Biochemist: The target is the lipoprotein of an rSAM/lipoprotein system from Rikenellaceae, possibly just one domain of it: MKTRLLSGLLSLLGFSGIAASCNNEEYQSAGEYGTPYARFTFKGTVTDAEAHSPQEGIRVISRSAEAPELTDTVYTDRAGAYLMEFEHIFPNVEKVELRADAQERENGILFEEARHTIIITEEDYTGRGEGSSWNHGTVTKSVDFALERKK

The starting minibinder is: SERESERERARERRRLEPEIIPLIRELLAKAGFSEALAAFVIELFRRRAAALGSLSFYRYMLRWLRRQAEEMQ

Modelled complex:
Amino acid sequence: MKTRLLSGLLSLLGFSGIAASCNNEEYQSAGEYGTPYARFTFKGTVTDAEAHSPQEGIRVISRSAEAPELTDTVYTDRAGAYLMEFEHIFPNVEKVELRADAQERENGILFEEARHTIIITEEDYTGRGEGSSWNHGTVTKSVDFALERKK
Amino acid sequence: SERESERERARERRRLEPEIIPLIRELLAKAGFSEALAAFVIELFRRRAAALGSLSFYRYMLRWLRRQAEEMQ
Repeated sequence: MKTRLLSGLLSLLGFSGIAASCNNEEYQSAGEYGTPYARFTFKGTVTDAEAHSPQEGIRVISRSAEAPELTDTVYTDRAGAYLMEFEHIFPNVEKVELRADAQERENGILFEEARHTIIITEEDYTGRGEGSSWNHGTVTKSVDFALERKK
Repeated sequence: SERESERERARERRRLEPEIIPLIRELLAKAGFSEALAAFVIELFRRRAAALGSLSFYRYMLRWLRRQAEEMQ
């Protein structure tokens, strides 16, 4: 408890070498060496739910109230695939909403908007510590959208 | 606009700071650490917040500190 409190605080504030340093009343002025960070990858496909065909040019939007840095807009490619990559994100995120926007296609088909809430837990992080003790790891989530046609 | 969004985030950070700093001090004192150490940690927080403090950093700090406070009850 006591050791975890102080070590956790110093870790969050970018200070390494914490246990030995904390026994000394004279503080080290050069103690800030980095910040915990994570990487996030959201990917998947967008299809027409009725025809099962991939849909190119569909706008996919990410948003998180907890981590505004996880806000992005991308478009699906010719295979209906999208990819969002985020680097150097502070690992304070539990929810990200993905939205495939309502959109009229050139052939006159109008799709309903679709939403998916990504829930992120500590178990979702992989590769913690790789390359740096500050590396909290990577969260990769695959989310497929099967868009419903509007009447 | 991006300027308007940044002003909103800055306002929220200013709202959260007076909750964060006293909680750091209280928890370290309760855990038996000296006032000098608590002052050092608070200064480290101020420097980090001034340099790189995002809204998500402030929110994470406060949530994490509250969780520690609950565990110490």

Structural biologist: All structures and binding effects here are computed predictions, not experimental measurements.

Biochemist: What does S56V/Q68R do to the binder?

Structural biologist: It is predicted to be tolerated. Helix 3 gains a branched hydrophobic group and a positive charge, but neither version docks convincingly, so there are no reliable contacts to compare. The starting design remains the current lead.

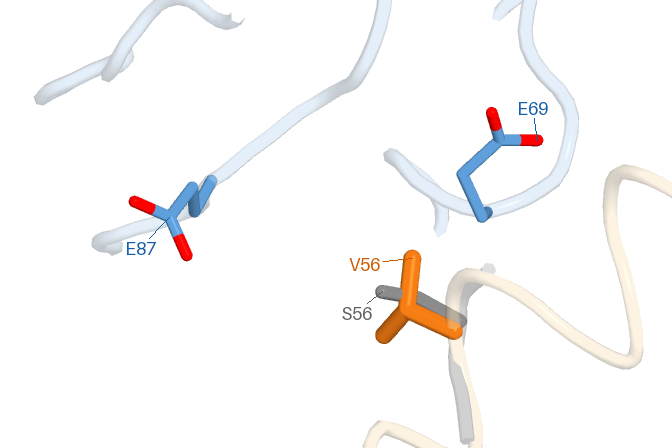
S56V near target E69 and E87, with the old binder overlaid on the new pose; in close-ups, old side chains are gray, new ones orange and target residues blue. The close-ups each come from a single predicted structure, whose polar contacts are dashed; a bond that most other predictions lack is treated as absent in the text.

Biochemist: And L28D/A36L/E71V, one mutation in each helix?

Structural biologist: That is inferior by the score and is dropped. Aspartate in place of a helix 1 leucine might disturb hydrophobic packing, but the docking is too uncertain to say.

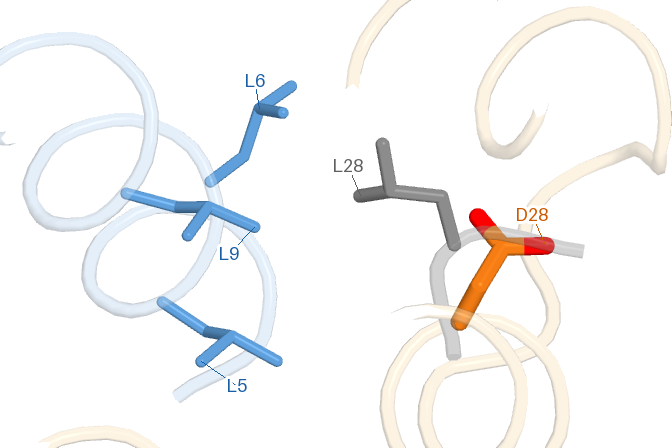
L28D with target L5, L6 and L9.

Biochemist: What about A50S/L52I in helix 2?

Structural biologist: The pair is predicted to be harmless. Adding a hydroxyl and moving a side-chain branch are modest changes, and the binding mode stays unresolved.

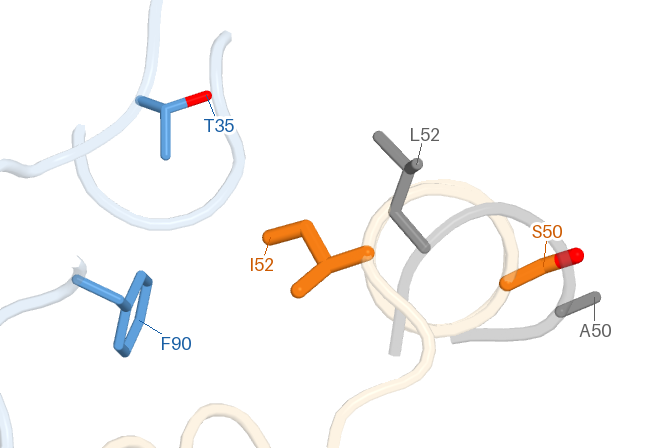
A50S and L52I near target T35 and F90, with the old binder overlaid on the new pose.

Biochemist: F33E/F40L removes aromatic rings from a loop and from helix 2.

Structural biologist: It is predicted to be tolerated. With no trustworthy complex before or after, though, that doesn't show the rings are dispensable.

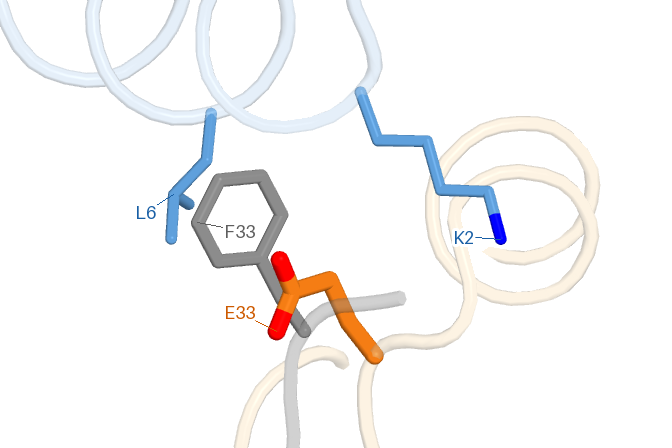
F33E with target K2 and L6.

Biochemist: How does L27Y/L28Y/L37I fare?

Structural biologist: It is predicted to diminish binding. Helix 1 takes on two bulky, hydroxyl-bearing rings and helix 2 a beta-branched residue, but no dependable contacts explain the decline.

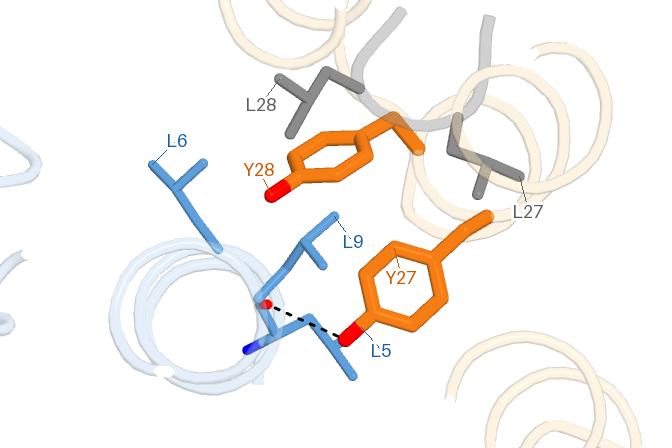
L27Y and L28Y with target L5, L6 and L9.

Biochemist: Next is I24W/R48N.

Structural biologist: This mutant is predicted to be damaging. Tryptophan could crowd helix 1, and asparagine gives helix 2 less reach and no charge. Both are guesses while the placement is unsettled.

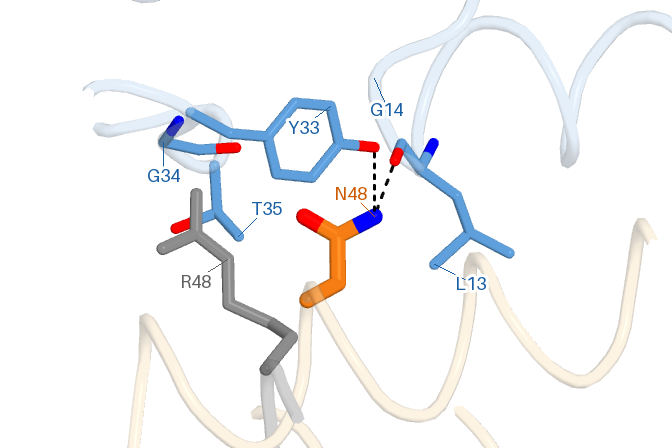
R48N with target L13, G14, Y33, G34 and T35.

Biochemist: What happens with S34E/R47F/Y60R?

Structural biologist: The score is essentially unchanged. The loop gains an acid, while helices 2 and 3 trade an arginine and an aromatic residue, yet no clear interface emerges.

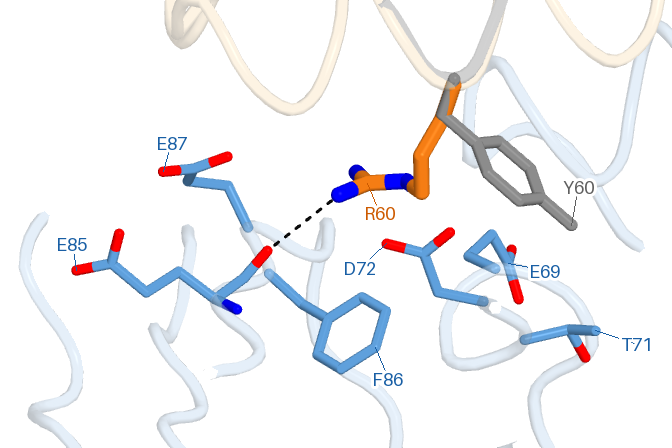
Y60R near target E69, T71, D72, E85, F86 and E87, with the old binder overlaid on the new pose.

Biochemist: And A36E/R48K/Y60F?

Structural biologist: It is predicted to be harmless. Helix 2 gains an acid and keeps a positive charge at 48, and position 60 keeps its ring but loses the hydroxyl. Docking remains ambiguous.

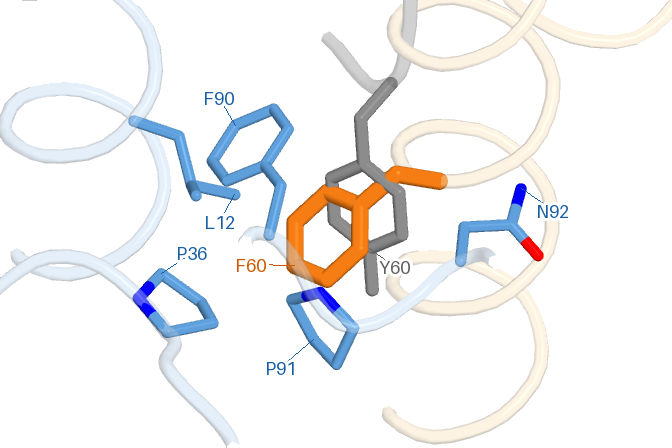
Y60F with target L12, P36, F90, P91 and N92.

Biochemist: F33Y/Y60N adds a hydroxyl in the loop and puts a small amide in helix 3.

Structural biologist: It scores about level with the current lead. Neither has a credible position on the target, so this says little about what either site prefers.

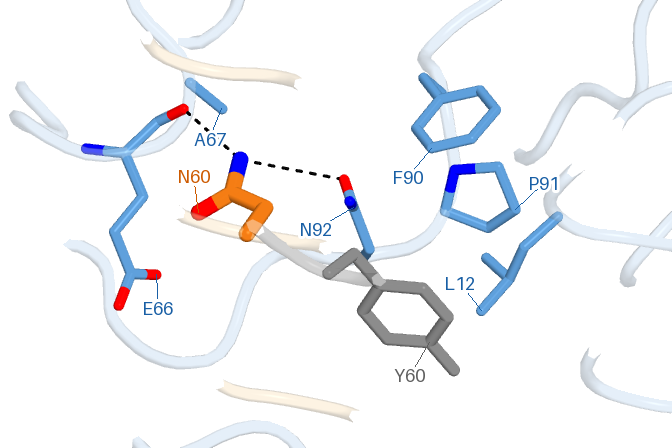
Y60N with target L12, E66, A67, F90, P91 and N92.

Biochemist: What about V41L/R63L?

Structural biologist: Both leucines together are predicted to be tolerated. The extra hydrophobic surface on helices 2 and 3 doesn't settle the binder into place.

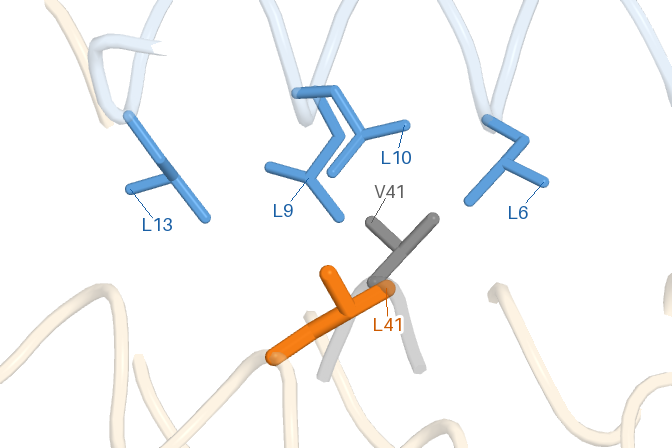
V41L with target L6, L9, L10 and L13.

Biochemist: How about L27F/L44V/M61D, spread over the three helices?

Structural biologist: That is predicted to be harmful. Shrinking L44 or charging position 61 could weaken hydrophobic packing, but the uncertain models can't identify a cause.

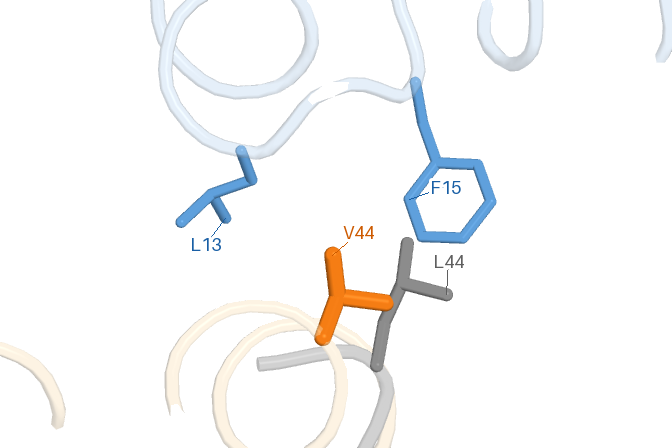
L44V near target L13 and F15, with the old binder overlaid on the new pose.

Biochemist: V41L returns in V41L/L44K.

Structural biologist: Little change in binding is predicted. Lysine brings a charge to a hydrophobic stretch of helix 2, but there is no defined interface to judge it against.

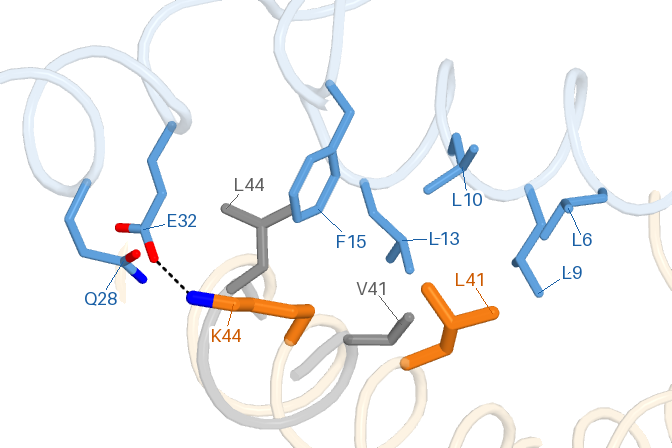
V41L and L44K with target L6, L9, L10, L13, F15, Q28 and E32.

Biochemist: And F33Q/L37V?

Structural biologist: It is neither superior nor inferior by the score. The loop becomes more polar and helix 2 loses a little bulk, with the docking still in doubt.

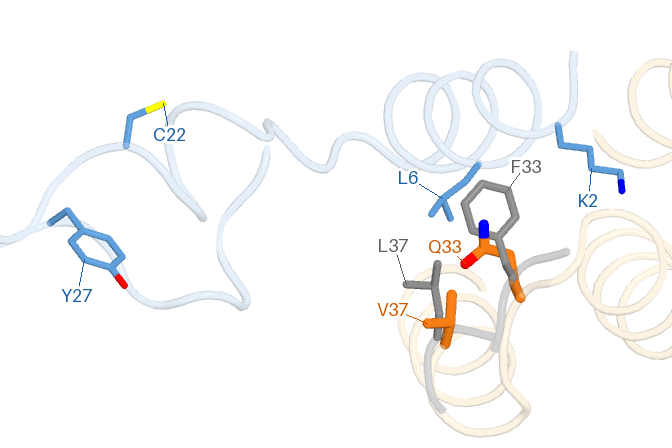
F33Q and L37V with target K2, L6, C22 and Y27.

Biochemist: What does L28F/M61I do?

Structural biologist: It is predicted to be tolerated. These positions in helices 1 and 3 stay hydrophobic and change shape, without yielding a reliable complex. The current lead is still the starting sequence.

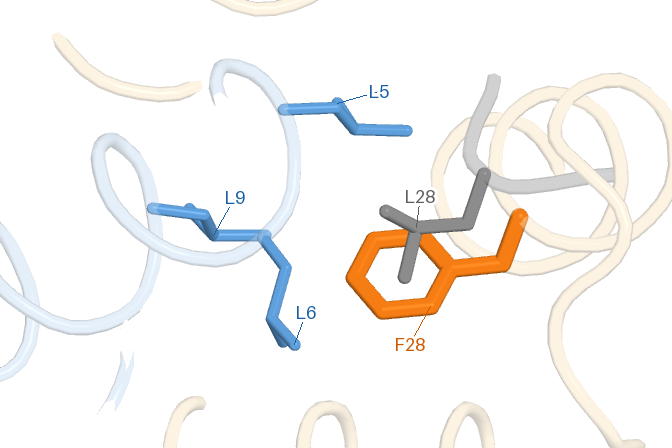
L28F with target L5, L6 and L9.

Biochemist: Then there is A36E/R46P, both in helix 2.

Structural biologist: It is predicted to boost binding greatly and becomes the current lead. The binder now has a defined placement, yet neither new residue makes a steady target contact, so direct interactions don't explain the gain. Proline lacks the backbone NH that a helix uses for hydrogen bonding, and might bend helix 2 so that other side chains fit. That is only an inference. A36E made no evident difference alongside R48K/Y60F, but neither mutation appears alone, so the credit goes to the pair.

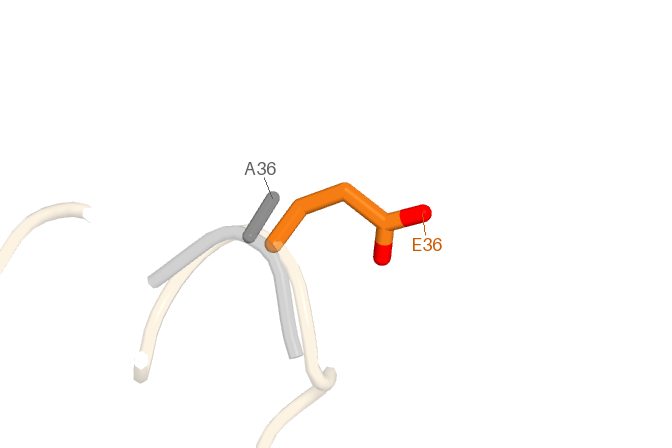
A36E, with the old binder overlaid on the new pose and no target residue near enough to draw.

Biochemist: On that background, what does R59E/R63H/E71D in helix 3 do?

Structural biologist: It is predicted to be damaging, so the current lead stays. Binder R59 forms a salt bridge with target E66 and rests against N92, whereas glutamate there only grazes N92. Binder R63 hydrogen-bonds to N92, while the shorter histidine merely brushes target E122. Binder E71 has a faint contact with target M1 that aspartate doesn't keep.

Elsewhere, binder R9 loses target P68, M72 loses M1, and R48 loses its hydrogen bond to the G34 backbone. This acidic part of the target probably suits long, positive side chains, though the mutations' effects can't be separated.

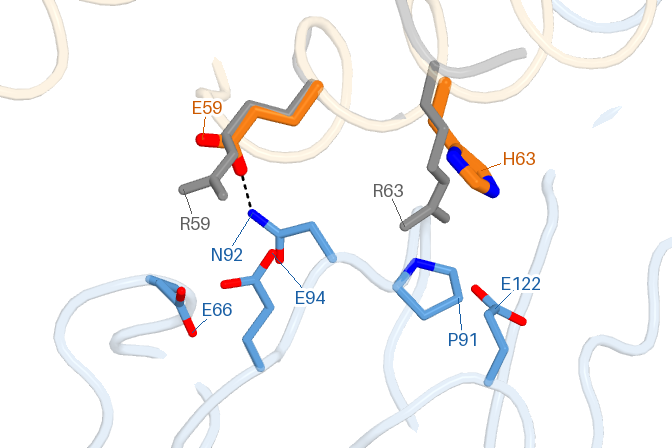
R59E and R63H with target E66, P91, N92, E94 and E122.

Biochemist: What about R48F/Y60T, in helices 2 and 3?

Structural biologist: It is predicted to be very harmful and is discarded. In the current lead, R48 hydrogen-bonds to target T35 and to the backbone of L12 and G34, while lying against L13 and G14. Y60 nestles among target L12, P36, F90 and P91. The mutant no longer docks with any certainty.

Phenylalanine can't donate arginine's hydrogen bonds, and threonine covers much less hydrophobic surface than tyrosine, so either loss could be responsible. Some earlier mutations at these positions looked harmless, presumably because that background had no settled interface to lose.

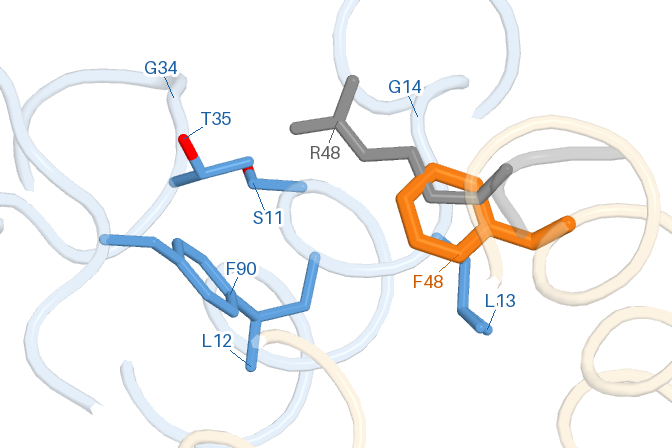
R48F with target S11, L12, L13, G14, G34, T35 and F90.

Biochemist: And L28F/G53Q/E70K?

Structural biologist: It is predicted to be strongly advantageous and becomes the current lead. In helix 1, L28 contacts target L5 and L9, and the larger phenylalanine keeps both and adds L6. Neither loop position 53 nor helix 3 position 70 steadily touches the target, before or after. Binder L27 also picks up target L5, M61 picks up L9, and R9 picks up E66, although R48 gives up its hydrogen bond to G34.

Fuller coverage of the target's leucine-rich helix is a plausible reason, but L28F isn't isolated, and it brought no gain with M61I on the starting background.

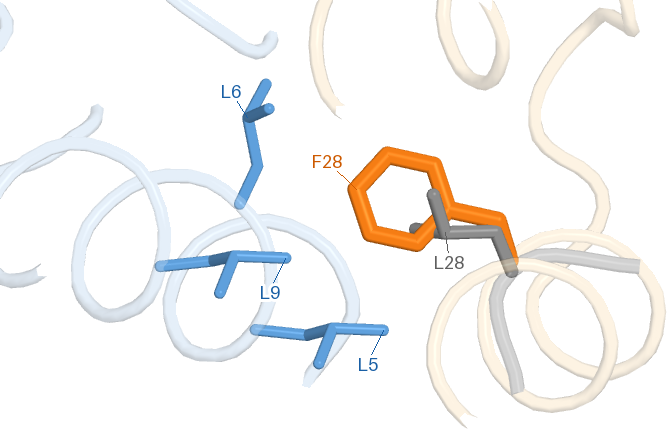
L28F with target L5, L6 and L9.

Biochemist: Which design is best overall?

Structural biologist: That last mutant, carrying L28F/A36E/R46P/G53Q/E70K. It is far superior to the start by the score, and its interface is predicted with confidence: SERESERERARERRRLEPEIIPLIRELFAKAGFSEELAAFVIELFPRRAAALQSLSFYRYMLRWLRRQAKEMQ

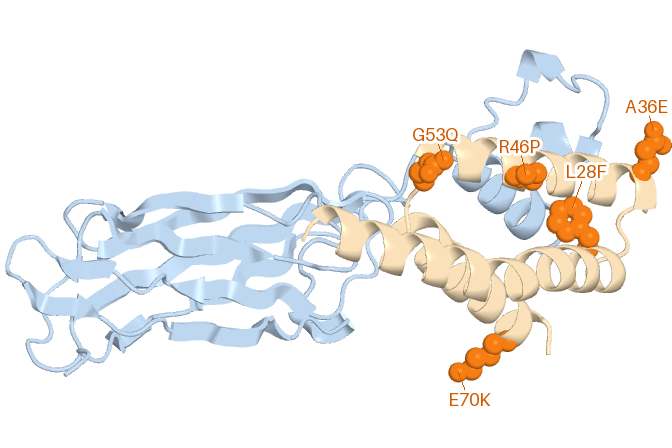
The final complex, with the target pale blue, the binder pale orange and side chains that differ from the start as orange spheres.

Biochemist: So what does this target want from a binder?

Structural biologist: The predictions favor a broad hydrophobic face against the target's N-terminal helix and adjoining F15. Binder I24, L27, F28, F33, L37 and V41 together cover target L5, L6 and L9, while F40, L44 and F45 cover L13 and F15. From helix 3, M61 and W64 meet L9 and L12, with W64 also reaching W134. Binder L52, F57 and Y60 gather around target F90, and Y60 hydrogen-bonds to H136. Most of these roles rest on the modelled contacts rather than on individual mutations.

For the polar contacts, the models favor arginines. Binder R9 and R48 hydrogen-bond to the target backbone at A65 and L12, respectively. R59 pairs with target E66, and R63 with E122 and N92. Keep E36/P46 and Q53/K70 too, since they arrive with the large predicted gains despite making no steady contact.

The predictions argue against trading R59 and R63 for acidic or shorter side chains, and against giving up the hydrogen-bond donor at 48 together with the large aromatic ring at 60.